A phenylalanine on one helix of the target lay at the centre of the binding site, flanked by lysines, a tyrosine and a leucine, with a polar loop just beyond. The target was the 16S rRNA (guanine(966)-N(2))-methyltransferase RsmD from Alphaproteobacteria, and the binder was an antibody Fv.

Target sequence: MRIISGKFKGKKLFSPNNNKIRPTSDRAKEMIFNTLNSYFLDKKIKFSDLIVLDCFCGSGAIGLEFLSRGSKEIIFVDNSSESIELAKKNYFLFNESQKVKFLNIHYKELNFIKPKVNFFYLDPPYKKMDVKNILSSFSIRKILAPNVLGIIELPIEEELNCIDGYEIWKKKKVSKSLFYFLEKLN

Starting design: VH: QVQLVQSGAEVKKPGASVKVSCKVSGYTLTDLTLHWVRQAPGKGLEWMGGFYFNIDLPIYAQKFQGRVTMTEDTSTDTAYMELSSLRSEDTAVYYCATNPDLRPRLLLWYPWGQGTLVTVSS VL: QSVVTQPPSVSAAPGQKVTISCSGSSSNIGSGYVSWYQQLPGTAPKLLIYDNNKRPSGIPDRFSGSKSGTSATLGITGLQTGDEADYYCGTTDTSTLEIVFGGGTKLTVL

The predicted pose of the binder on its target:
């Protein structure tokens, strides 16, 4: 698994030693960031303005793609100590001094994030119903900025139709996963 | 301005453990990384492991995995290295060294502690 | 363990120059940031060079470093008797995250 683009393009990441850490494939990452590049160009959004929450971060591959593209800050969250350790080791390879936080916590324990998150990536090991609970928790705890953007990865079996307060502006399939691209409605 | 002061020499028997301390002054531990390096008599430098306090990540050399533990006490700005199941070949001078640059692969190691002689003999 | 290799000894006369090589692989020297340390007899190592070719404050410019491919070089000009010491290169191995020192080079000033 490698970083696809940006400052660290081609950097090889450490692989998970267990099957509970599900790394996003290079093909899925390519699709995700091609889709984001087009959207960001159209909306005049810069990666350098993003405060990214990589929730259920696993190896940190997605968050590290944002870091490689110059994002302002990446917050890695996972309740697995193995996942957080792997994400830290992958970050180590980047030889960066700042711009990351690692939280070995459950998403319900997220509290007071400064600055507020304006982009999220969710790859939960749960059903689609849990996604709505996750986003509700973020709203109640006020960790999301206005106009937040996000991506949700779910198994193909857990298709989403709608999410209150969000527009699904793109839906993509890669292998056995569906990727939902969200924009917060105001 | 930064100083590293290590604990005194120790004599141990095979099978025992040793815990070497390294008191850091002039820094906040979260602003640095700290490394342990040993040197057997007449031999070269051997890295044992490092603690990247800014991201709470210990990395141990594979050779010492399972025998070494690196910990800290932030209230006293003191780092510790504990080596268990000692053997005669663990006889060495043990150094701590800091890296005040948080880029973990930039080996800007200064200062070093004065060294702690650990002698393992029956 | 196969590690970063240095010549075991080098020598030169006072006022002369010497180079000390440090050879490794693509995962260590080739992808890392090389540092050099001087160890005078009975003392802790002292940083001479970091980031391949940078000198920390207080290190005279007669000490220099370079890196090319999987090799690094420490250069010392205007040799002094006080330069007689052991010299070590060090870098990170990106496949293991371990820090690897070369075996050391004893410099004798004749």
């Amino acid at each position: 698994m490698r970083i696809i683009s940006g400052k660290f393009k081609g950097k090889k990441l450490f692989s998970p030693n267990n099957n509970k850490i599900r790394p996003t494939s290079d093909r899925a990452k390519e699709m995700i960031f091609n889709t984001l590049n087009s959207y960001f160009l159209d909306k005049k959004i810069k990666f350098s303005d993003l405060i990214v929450l990589d929730c259920f971060c696993g190896s940190g591959a997605i968050g590290l793609e944002f870091l490689s593209r110059g994002s302002k800050e990446i917050i890695f969250v996972d309740n697995s100590s193995e996942s957080i350790e792997l994400a830290k080791k992958n970050y180590f390879l980047f030889n960066e001094s700042q711009k990351v936080k690692f939280l070995n916590i459950h998403y319900k324990e997220l509290n007071f994030i400064k600055p507020k998150v304006n982009f999220f990536y969710l790859d939960p090991p749960y059903k689609k119903m849990d996604v709505k609970n996750i986003l509700s928790s973020f709203s109640i705890r006020k960790i999301l900025a206005p106009n937040v953007l996000g991506i949700i990865e779910l198994p193909i079996e857990e298709e989403l139709n709608c999410i209150d307060g969000y527009e699904i502006w793109k839906k993509k399939k890669v292998s056995k996963s569906l990727f939902y691209f969200l924009e917060k409605l105001n | 301005q930064v100083q590293l002061v290590q604990s005194g020499a120790e004599v141990k028997k095979p099978g025992a453990s040793v815990k070497v301390s390294c008191k850091v002054s002039g820094y906040t531990l979260t602003d640095l990384t700290l490394h342990w390096v040993r040197q057997a008599p007449g031999k070269g430098l051997e890295w044992m492991g490092g603690f990247y306090f800014n991201i709470d990540l210990p990395i141990y050399a594979q050779k010492f995995q399972g025998r070494v533990t690196m910990t800290e006490d932030t209230s006293t700005d003191t780092a510790y290295m504990e080596l268990s199941s000692l053997r005669s070949e663990d006889t060495a001078v043990y150094y701590c060294a800091t890296n005040p640059d948080l880029r973990p692969r930039l080996l800007l190691w200064y200062p070093w502690g004065q060294g702690t002689l650990v002698t393992v003999s029956s | 363990q196969s590690v970063v290799t240095q010549p075991p000894s080098v020598s030169a006369a006072p006022g002369q120059k010497v180079t000390i090589s440090c050879s490794g692989s693509s995962s260590n020297i080739g992808s890392g940031y090389v540092s050099w340390y001087q160890q005078l007899p009975g003392t802790a190592p002292k940083l001479l060079i970091y980031d391949n070719n940078k000198r920390p404050s207080g290190i005279p410019d007669r000490f220099s470093g370079s890196k090319s491919g999987t090799s690094a070089t420490l250069g010392i000009t205007g040799l002094q008797t006080g330069d007689e010491a052991d010299y070590y290169c060090g870098t990170t191995d990106t496949s293991t995250l371990e820090i690897v020192f070369g075996g050391g080079t004893k410099l004798t000033v004749l």

Residues marked HC (heavy chain) or LC (light chain) belong to the antibody and unmarked residues to the target, with each chain numbered sequentially. At the outset, CDR-H2, CDR-H3 and CDR-L3 converged on the central phenylalanine, Phe92. CDR-H2 also met Lys88 and Tyr91, while CDR-H3 followed the loop from Asn95 to Ser97. The structures and shifts in binding all came from computer prediction, not measurement. Each design was built on the incumbent, the best so far, and its changes were kept only if it improved on it.

The first design introduced HC P104N, and predicted binding was much weaker. The CDR-H3 proline had rested against Phe92 and Asn95, whereas the variant could not be placed with confidence. A polar, more flexible asparagine probably sacrificed both a nonpolar surface and a restraint on the loop.

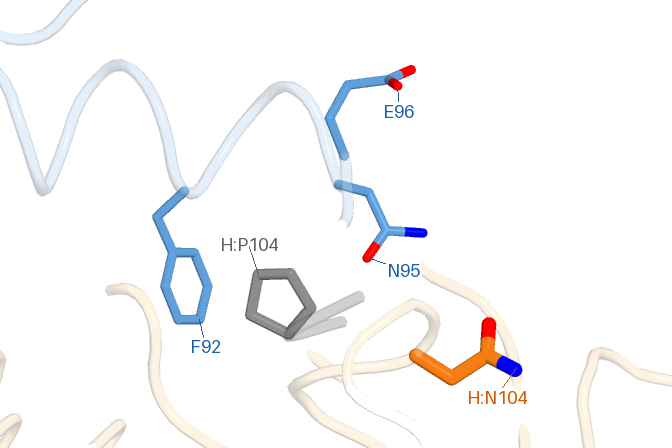
HC P104N overlaid on the earlier pose near Phe92, Asn95 and Glu96, with the old side chain gray, the new one orange and target residues blue. In every panel, a dashed line is a polar contact in that particular model; the text counts only contacts that most of the models share.

With LC L97M, predicted affinity decreased sharply. This CDR-L3 leucine had lain against Phe14, Lys89 and Phe92, and no reliable complex emerged with methionine. Both side chains are hydrophobic, so the compact, branched shape of leucine may have mattered.

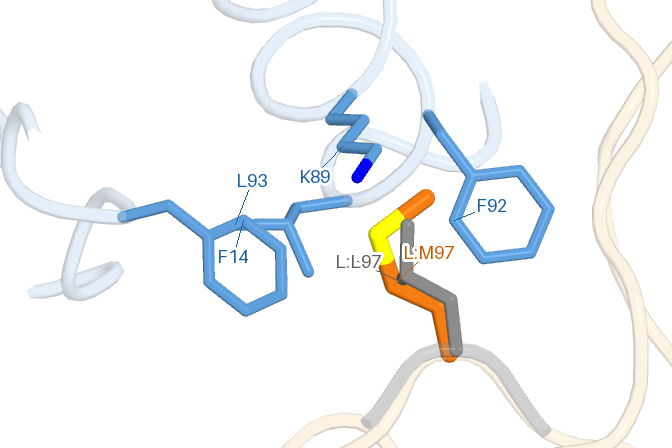
LC L97M beside Phe14, Lys89, Phe92 and Leu93.

The HC D56G design was predicted to bind far more weakly. The CDR-H2 aspartate had formed a backbone hydrogen bond with Lys88, and the variant's position was uncertain. Glycine can make backbone bonds too, but it may have loosened the loop, and it removed a negative charge near the lysine.

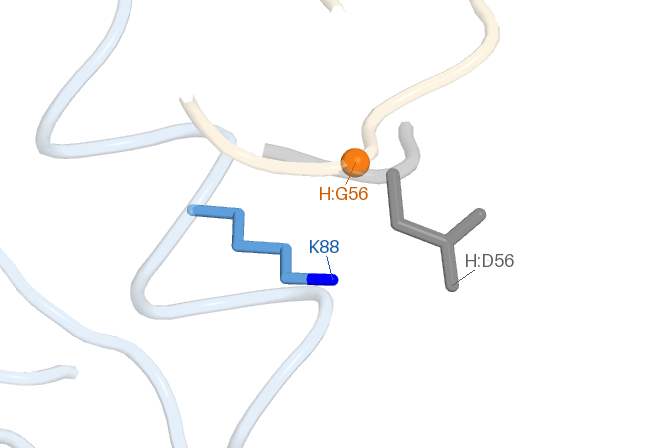
HC D56G beside Lys88.

LC L97R produced a large decrease in predicted affinity, with no dependable pose. Arginine would have put a positive charge where leucine had met Phe14, Phe92 and the already positive Lys89, presumably a poor match.

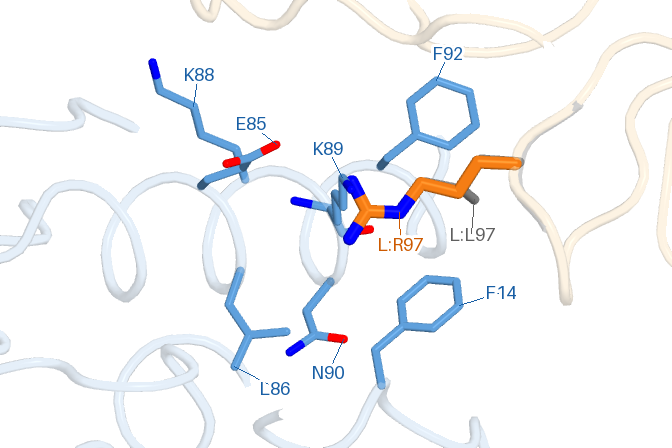
LC L97R overlaid on the earlier pose, with target residues including Phe14, Lys88, Lys89 and Phe92.

When HC R105M, LC T94Y and LC L97W were combined, predicted binding was far weaker. HC Arg105 had contacted Phe92, Leu93 and Asn95, LC Thr94 had grazed Phe14 and Leu93, and LC Leu97 had sat between the phenylalanines. Two bulky aromatics may have crowded CDR-L3, but the variant had no reliable pose and the loss could not be assigned to one change.

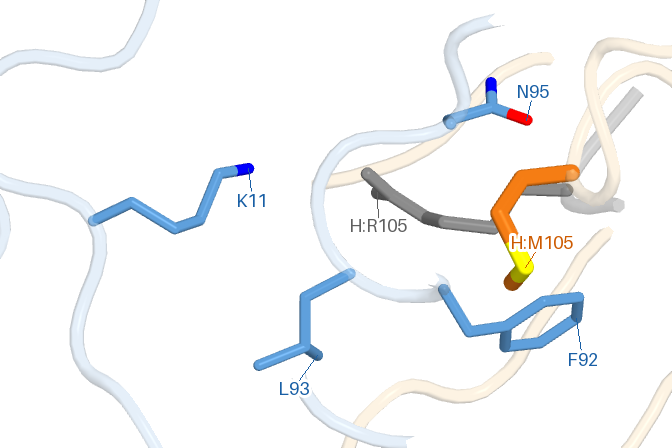
HC R105M, from the combined design, with Lys11, Phe92, Leu93 and Asn95.

Made alone, HC R105M increased predicted affinity, and this design became the incumbent. The CDR-H3 arginine had hydrogen-bonded to the backbone of Leu93, but its charge lay close to that of Lys11. Methionine gave up that bond while keeping the packing against Phe92 and Asn95 and the backbone hydrogen bond with Asn95. Relief of charge repulsion probably outweighed the loss. The result also implicated the LC changes in the preceding design.

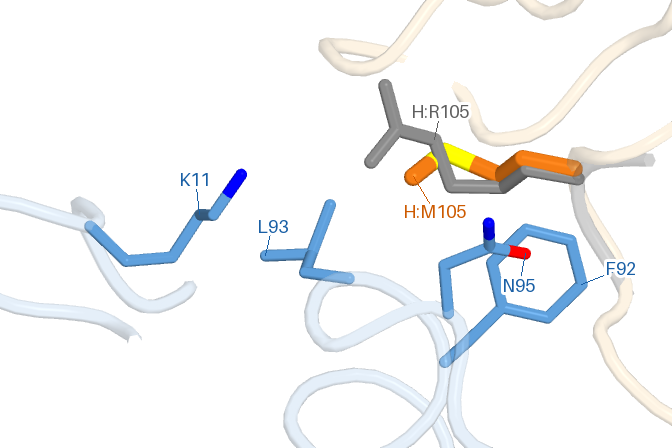
HC R105M with Lys11, Phe92, Leu93 and Asn95.

A design carrying HC D56I, HC L57V and HC P104L was predicted to bind much more weakly. It altered two residues that had engaged Lys88, along with the proline against Phe92 and Asn95, and could not be positioned reliably. Either HC loop might have been responsible.

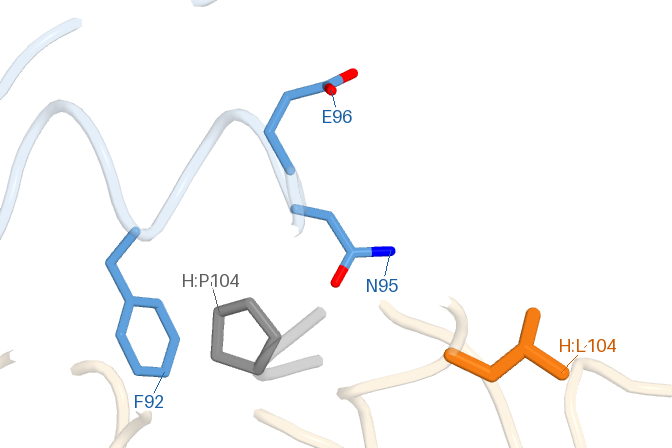
HC P104L overlaid on the earlier pose near Phe92, Asn95 and Glu96.

HC L102T left predicted binding essentially unchanged and was not retained. Leucine had rested on Ser97, whereas the smaller threonine only brushed Glu96 and Ser97. This hydrophobic contact with a polar loop apparently contributed little.

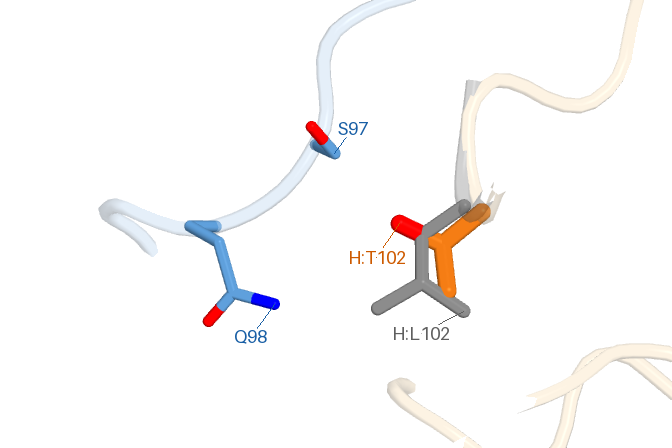
HC L102T near Ser97 and Gln98.

Predicted affinity decreased steeply with HC L57I. The CDR-H2 leucine had lain along Lys88, but its isomer yielded no trustworthy complex. Isoleucine branches at the β-carbon, next to the backbone, which may have distorted the loop or its fit against the lysine.

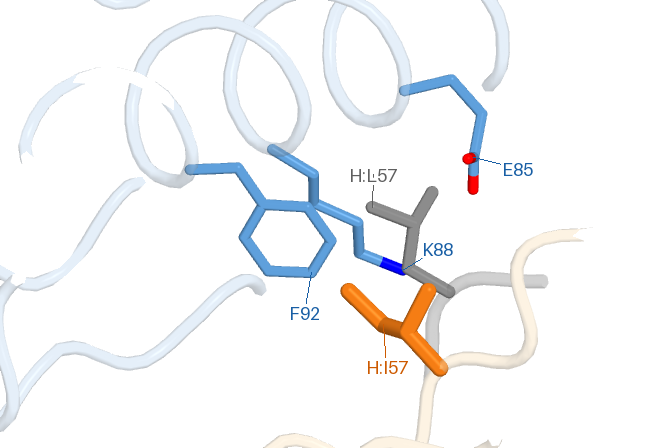
HC L57I with Glu85, Lys88 and Phe92.

At the same position, HC L57Y made predicted binding weaker. Tyrosine kept the contact with Lys88 and reached Phe92, and HC Leu106 gained a backbone hydrogen bond with Asn95. These added contacts did not explain the decline.

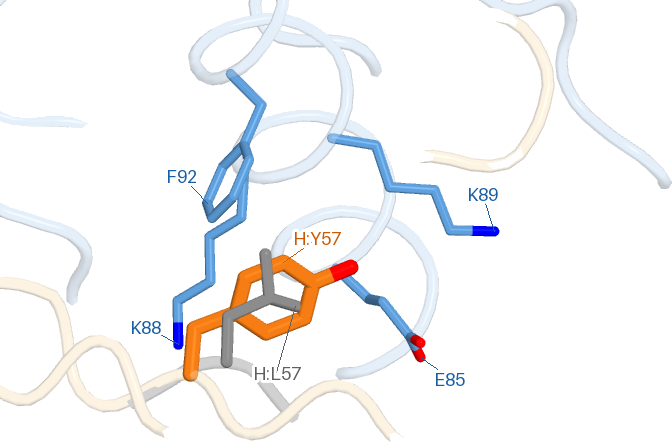
HC L57Y with Glu85, Lys88, Lys89 and Phe92.

Together, HC Y52D, HC D56H and HC L102G decreased predicted affinity. HC Asp52 still met Phe92, though without an aromatic ring, and HC Leu57 now touched it too. HC His56 lacked the backbone hydrogen bond with Lys88, and HC Gly102 scarcely reached Ser97. Any of these losses could have contributed.

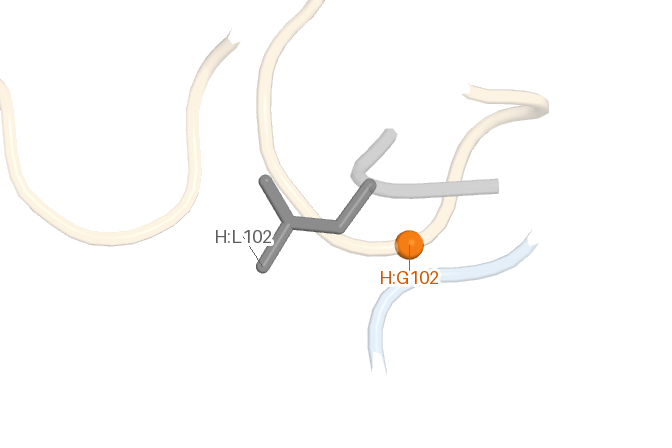
HC L102G, with the old binder overlaid on the new pose and no target residue close enough to be drawn.

For HC Y52V with LC Y33Q and LC L97E, predicted binding was much weaker. The tyrosines had contacted Phe92 and Asn95, respectively, while LC Leu97 had touched Phe14, Lys89, Phe92 and Leu93. No reliable pose remained. Removing two rings and placing a carboxylate in a largely nonpolar patch were plausible, but inseparable, causes.

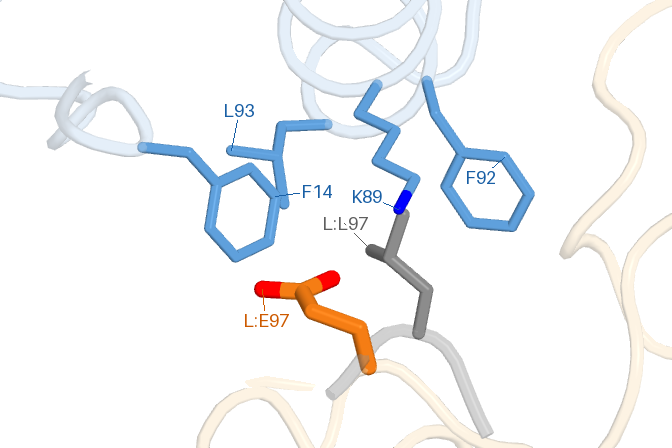
LC L97E overlaid on the earlier pose near Phe14, Lys89, Phe92 and Leu93.

HC L57F was predicted to bind about as tightly as the incumbent, which stayed in place. Phenylalanine extended the Lys88 contact to Lys89 and Phe92 without evident benefit. The position thus seemed to accept a ring, suggesting that the hydroxyl had been tyrosine's liability.

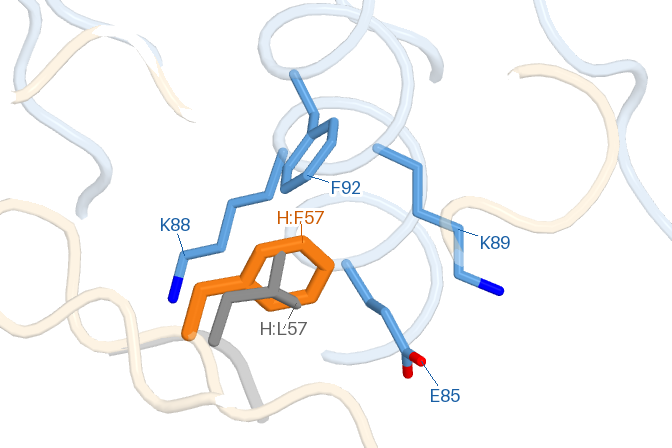
HC L57F with Glu85, Lys88, Lys89 and Phe92.

With HC F53H, HC N54H and HC L108K, predicted binding was stronger, and all three changes passed into the new incumbent. HC positions 53 and 108 made no persistent target contact before or after. HC Asn54 had grazed Ser97, and histidine lightly touched Tyr91 and Glu96 as well. Such faint contacts hardly explained the gain, which may have arisen through loop conformation and could not be credited to one change.

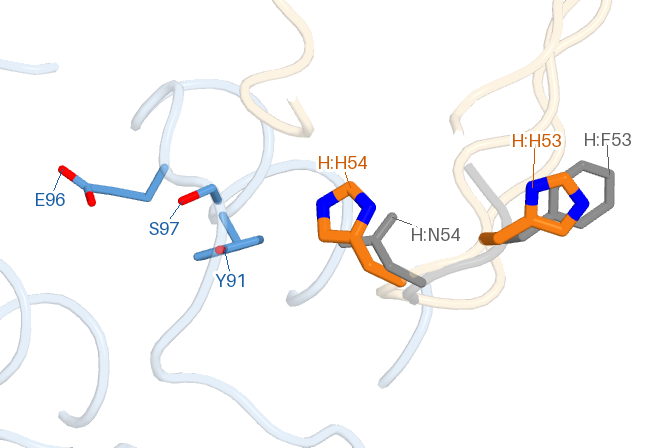
HC N54H and HC F53H, with Tyr91, Glu96 and Ser97.

The combination of HC Y52R, HC L102T and LC Y33W was predicted to bind far more weakly. The original residues had contacted Phe92, Ser97 and Asn95, respectively, and the variant's placement was uncertain. Since HC L102T had been neutral in an earlier incumbent, suspicion fell on the tyrosine replacements.

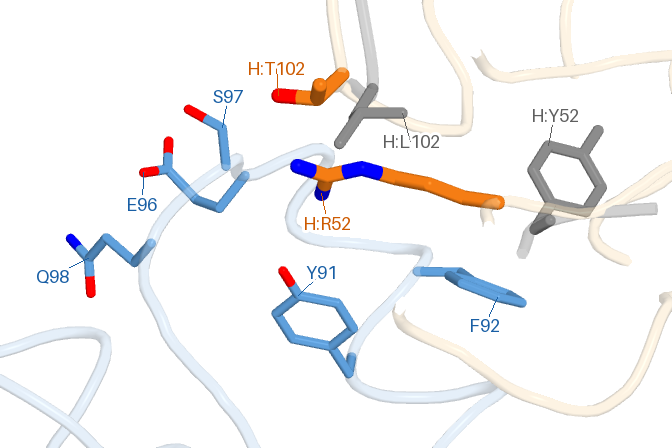
HC L102T and HC Y52R, with Tyr91, Phe92, Glu96, Ser97 and Gln98.

HC R103N brought a large decrease in predicted affinity and left no dependable pose. The CDR-H3 arginine had stretched across Asn95, Glu96 and Ser97. Asparagine was probably too short to cover this loop, and it lacked a positive charge to complement Glu96.

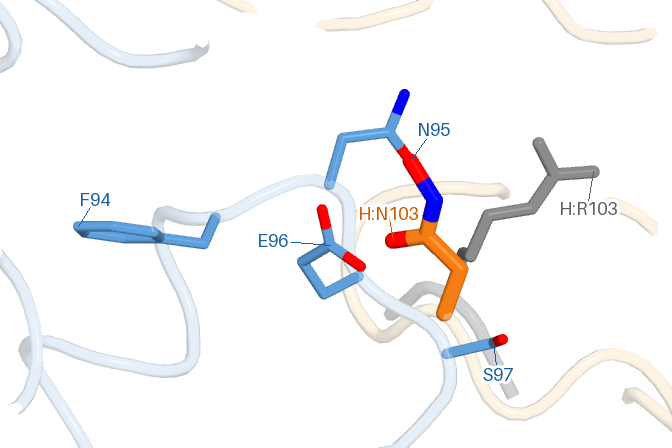
HC R103N with Phe94, Asn95, Glu96 and Ser97.

After HC M105V, predicted binding was much weaker. Valine preserved the contacts with Phe92 and Asn95, including the backbone hydrogen bond, but missed Leu93, which methionine touched in this incumbent. LC Tyr33 also lost its contact with Asn95. A short, β-branched side chain seemed to fit less well than the longer methionine or arginine.

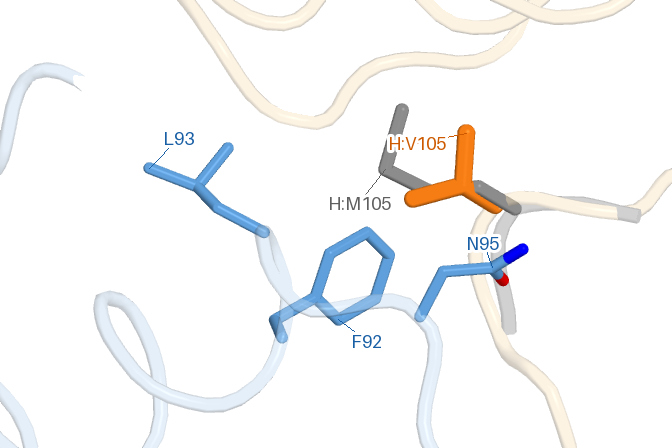
HC M105V with Phe92, Leu93 and Asn95.

The best design overall carried HC F53H, HC N54H, HC R105M and HC L108K. Its interface was modelled with confidence, and it was predicted to bind much more tightly than the starting antibody.

Final design: VH: QVQLVQSGAEVKKPGASVKVSCKVSGYTLTDLTLHWVRQAPGKGLEWMGGFYHHIDLPIYAQKFQGRVTMTEDTSTDTAYMELSSLRSEDTAVYYCATNPDLRPMLLKWYPWGQGTLVTVSS VL: QSVVTQPPSVSAAPGQKVTISCSGSSSNIGSGYVSWYQQLPGTAPKLLIYDNNKRPSGIPDRFSGSKSGTSATLGITGLQTGDEADYYCGTTDTSTLEIVFGGGTKLTVL

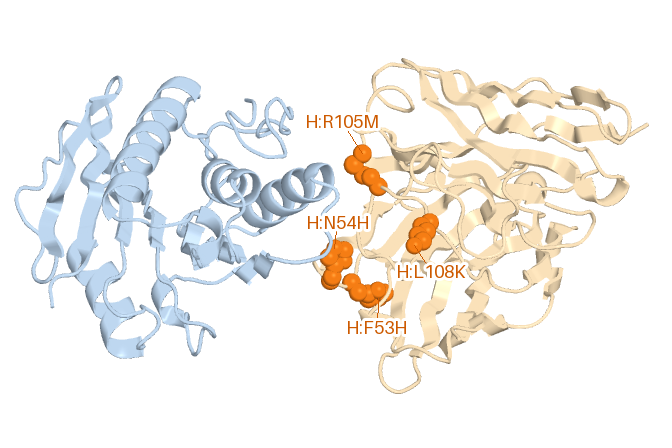
The final complex, with the target pale blue, the binder pale orange and the side chains that differ from the start as orange spheres.

Overall, the predictions favored a largely nonpolar enclosure of Phe92, formed by HC Tyr52, HC Ile59, HC Pro104, HC Met105 and LC Leu97. HC position 105 was best served by a long, uncharged side chain, and LC position 97 by leucine, with even methionine disfavored. Along Lys88, they favored backbone hydrogen bonds from HC Ile55 and HC Asp56, with leucine or phenylalanine at HC position 57. The polar loop suited a long, positive HC Arg103, with LC Tyr33 beside Asn95, while HC position 102 tolerated threonine. The histidines at HC positions 53 and 54 and the lysine at HC position 108 were supported only as a group. Features to avoid, on these predictions, were positive charge near Lys11 or at LC position 97, β-branching at HC positions 57 and 105, and greater flexibility in place of HC Asp56 or HC Pro104.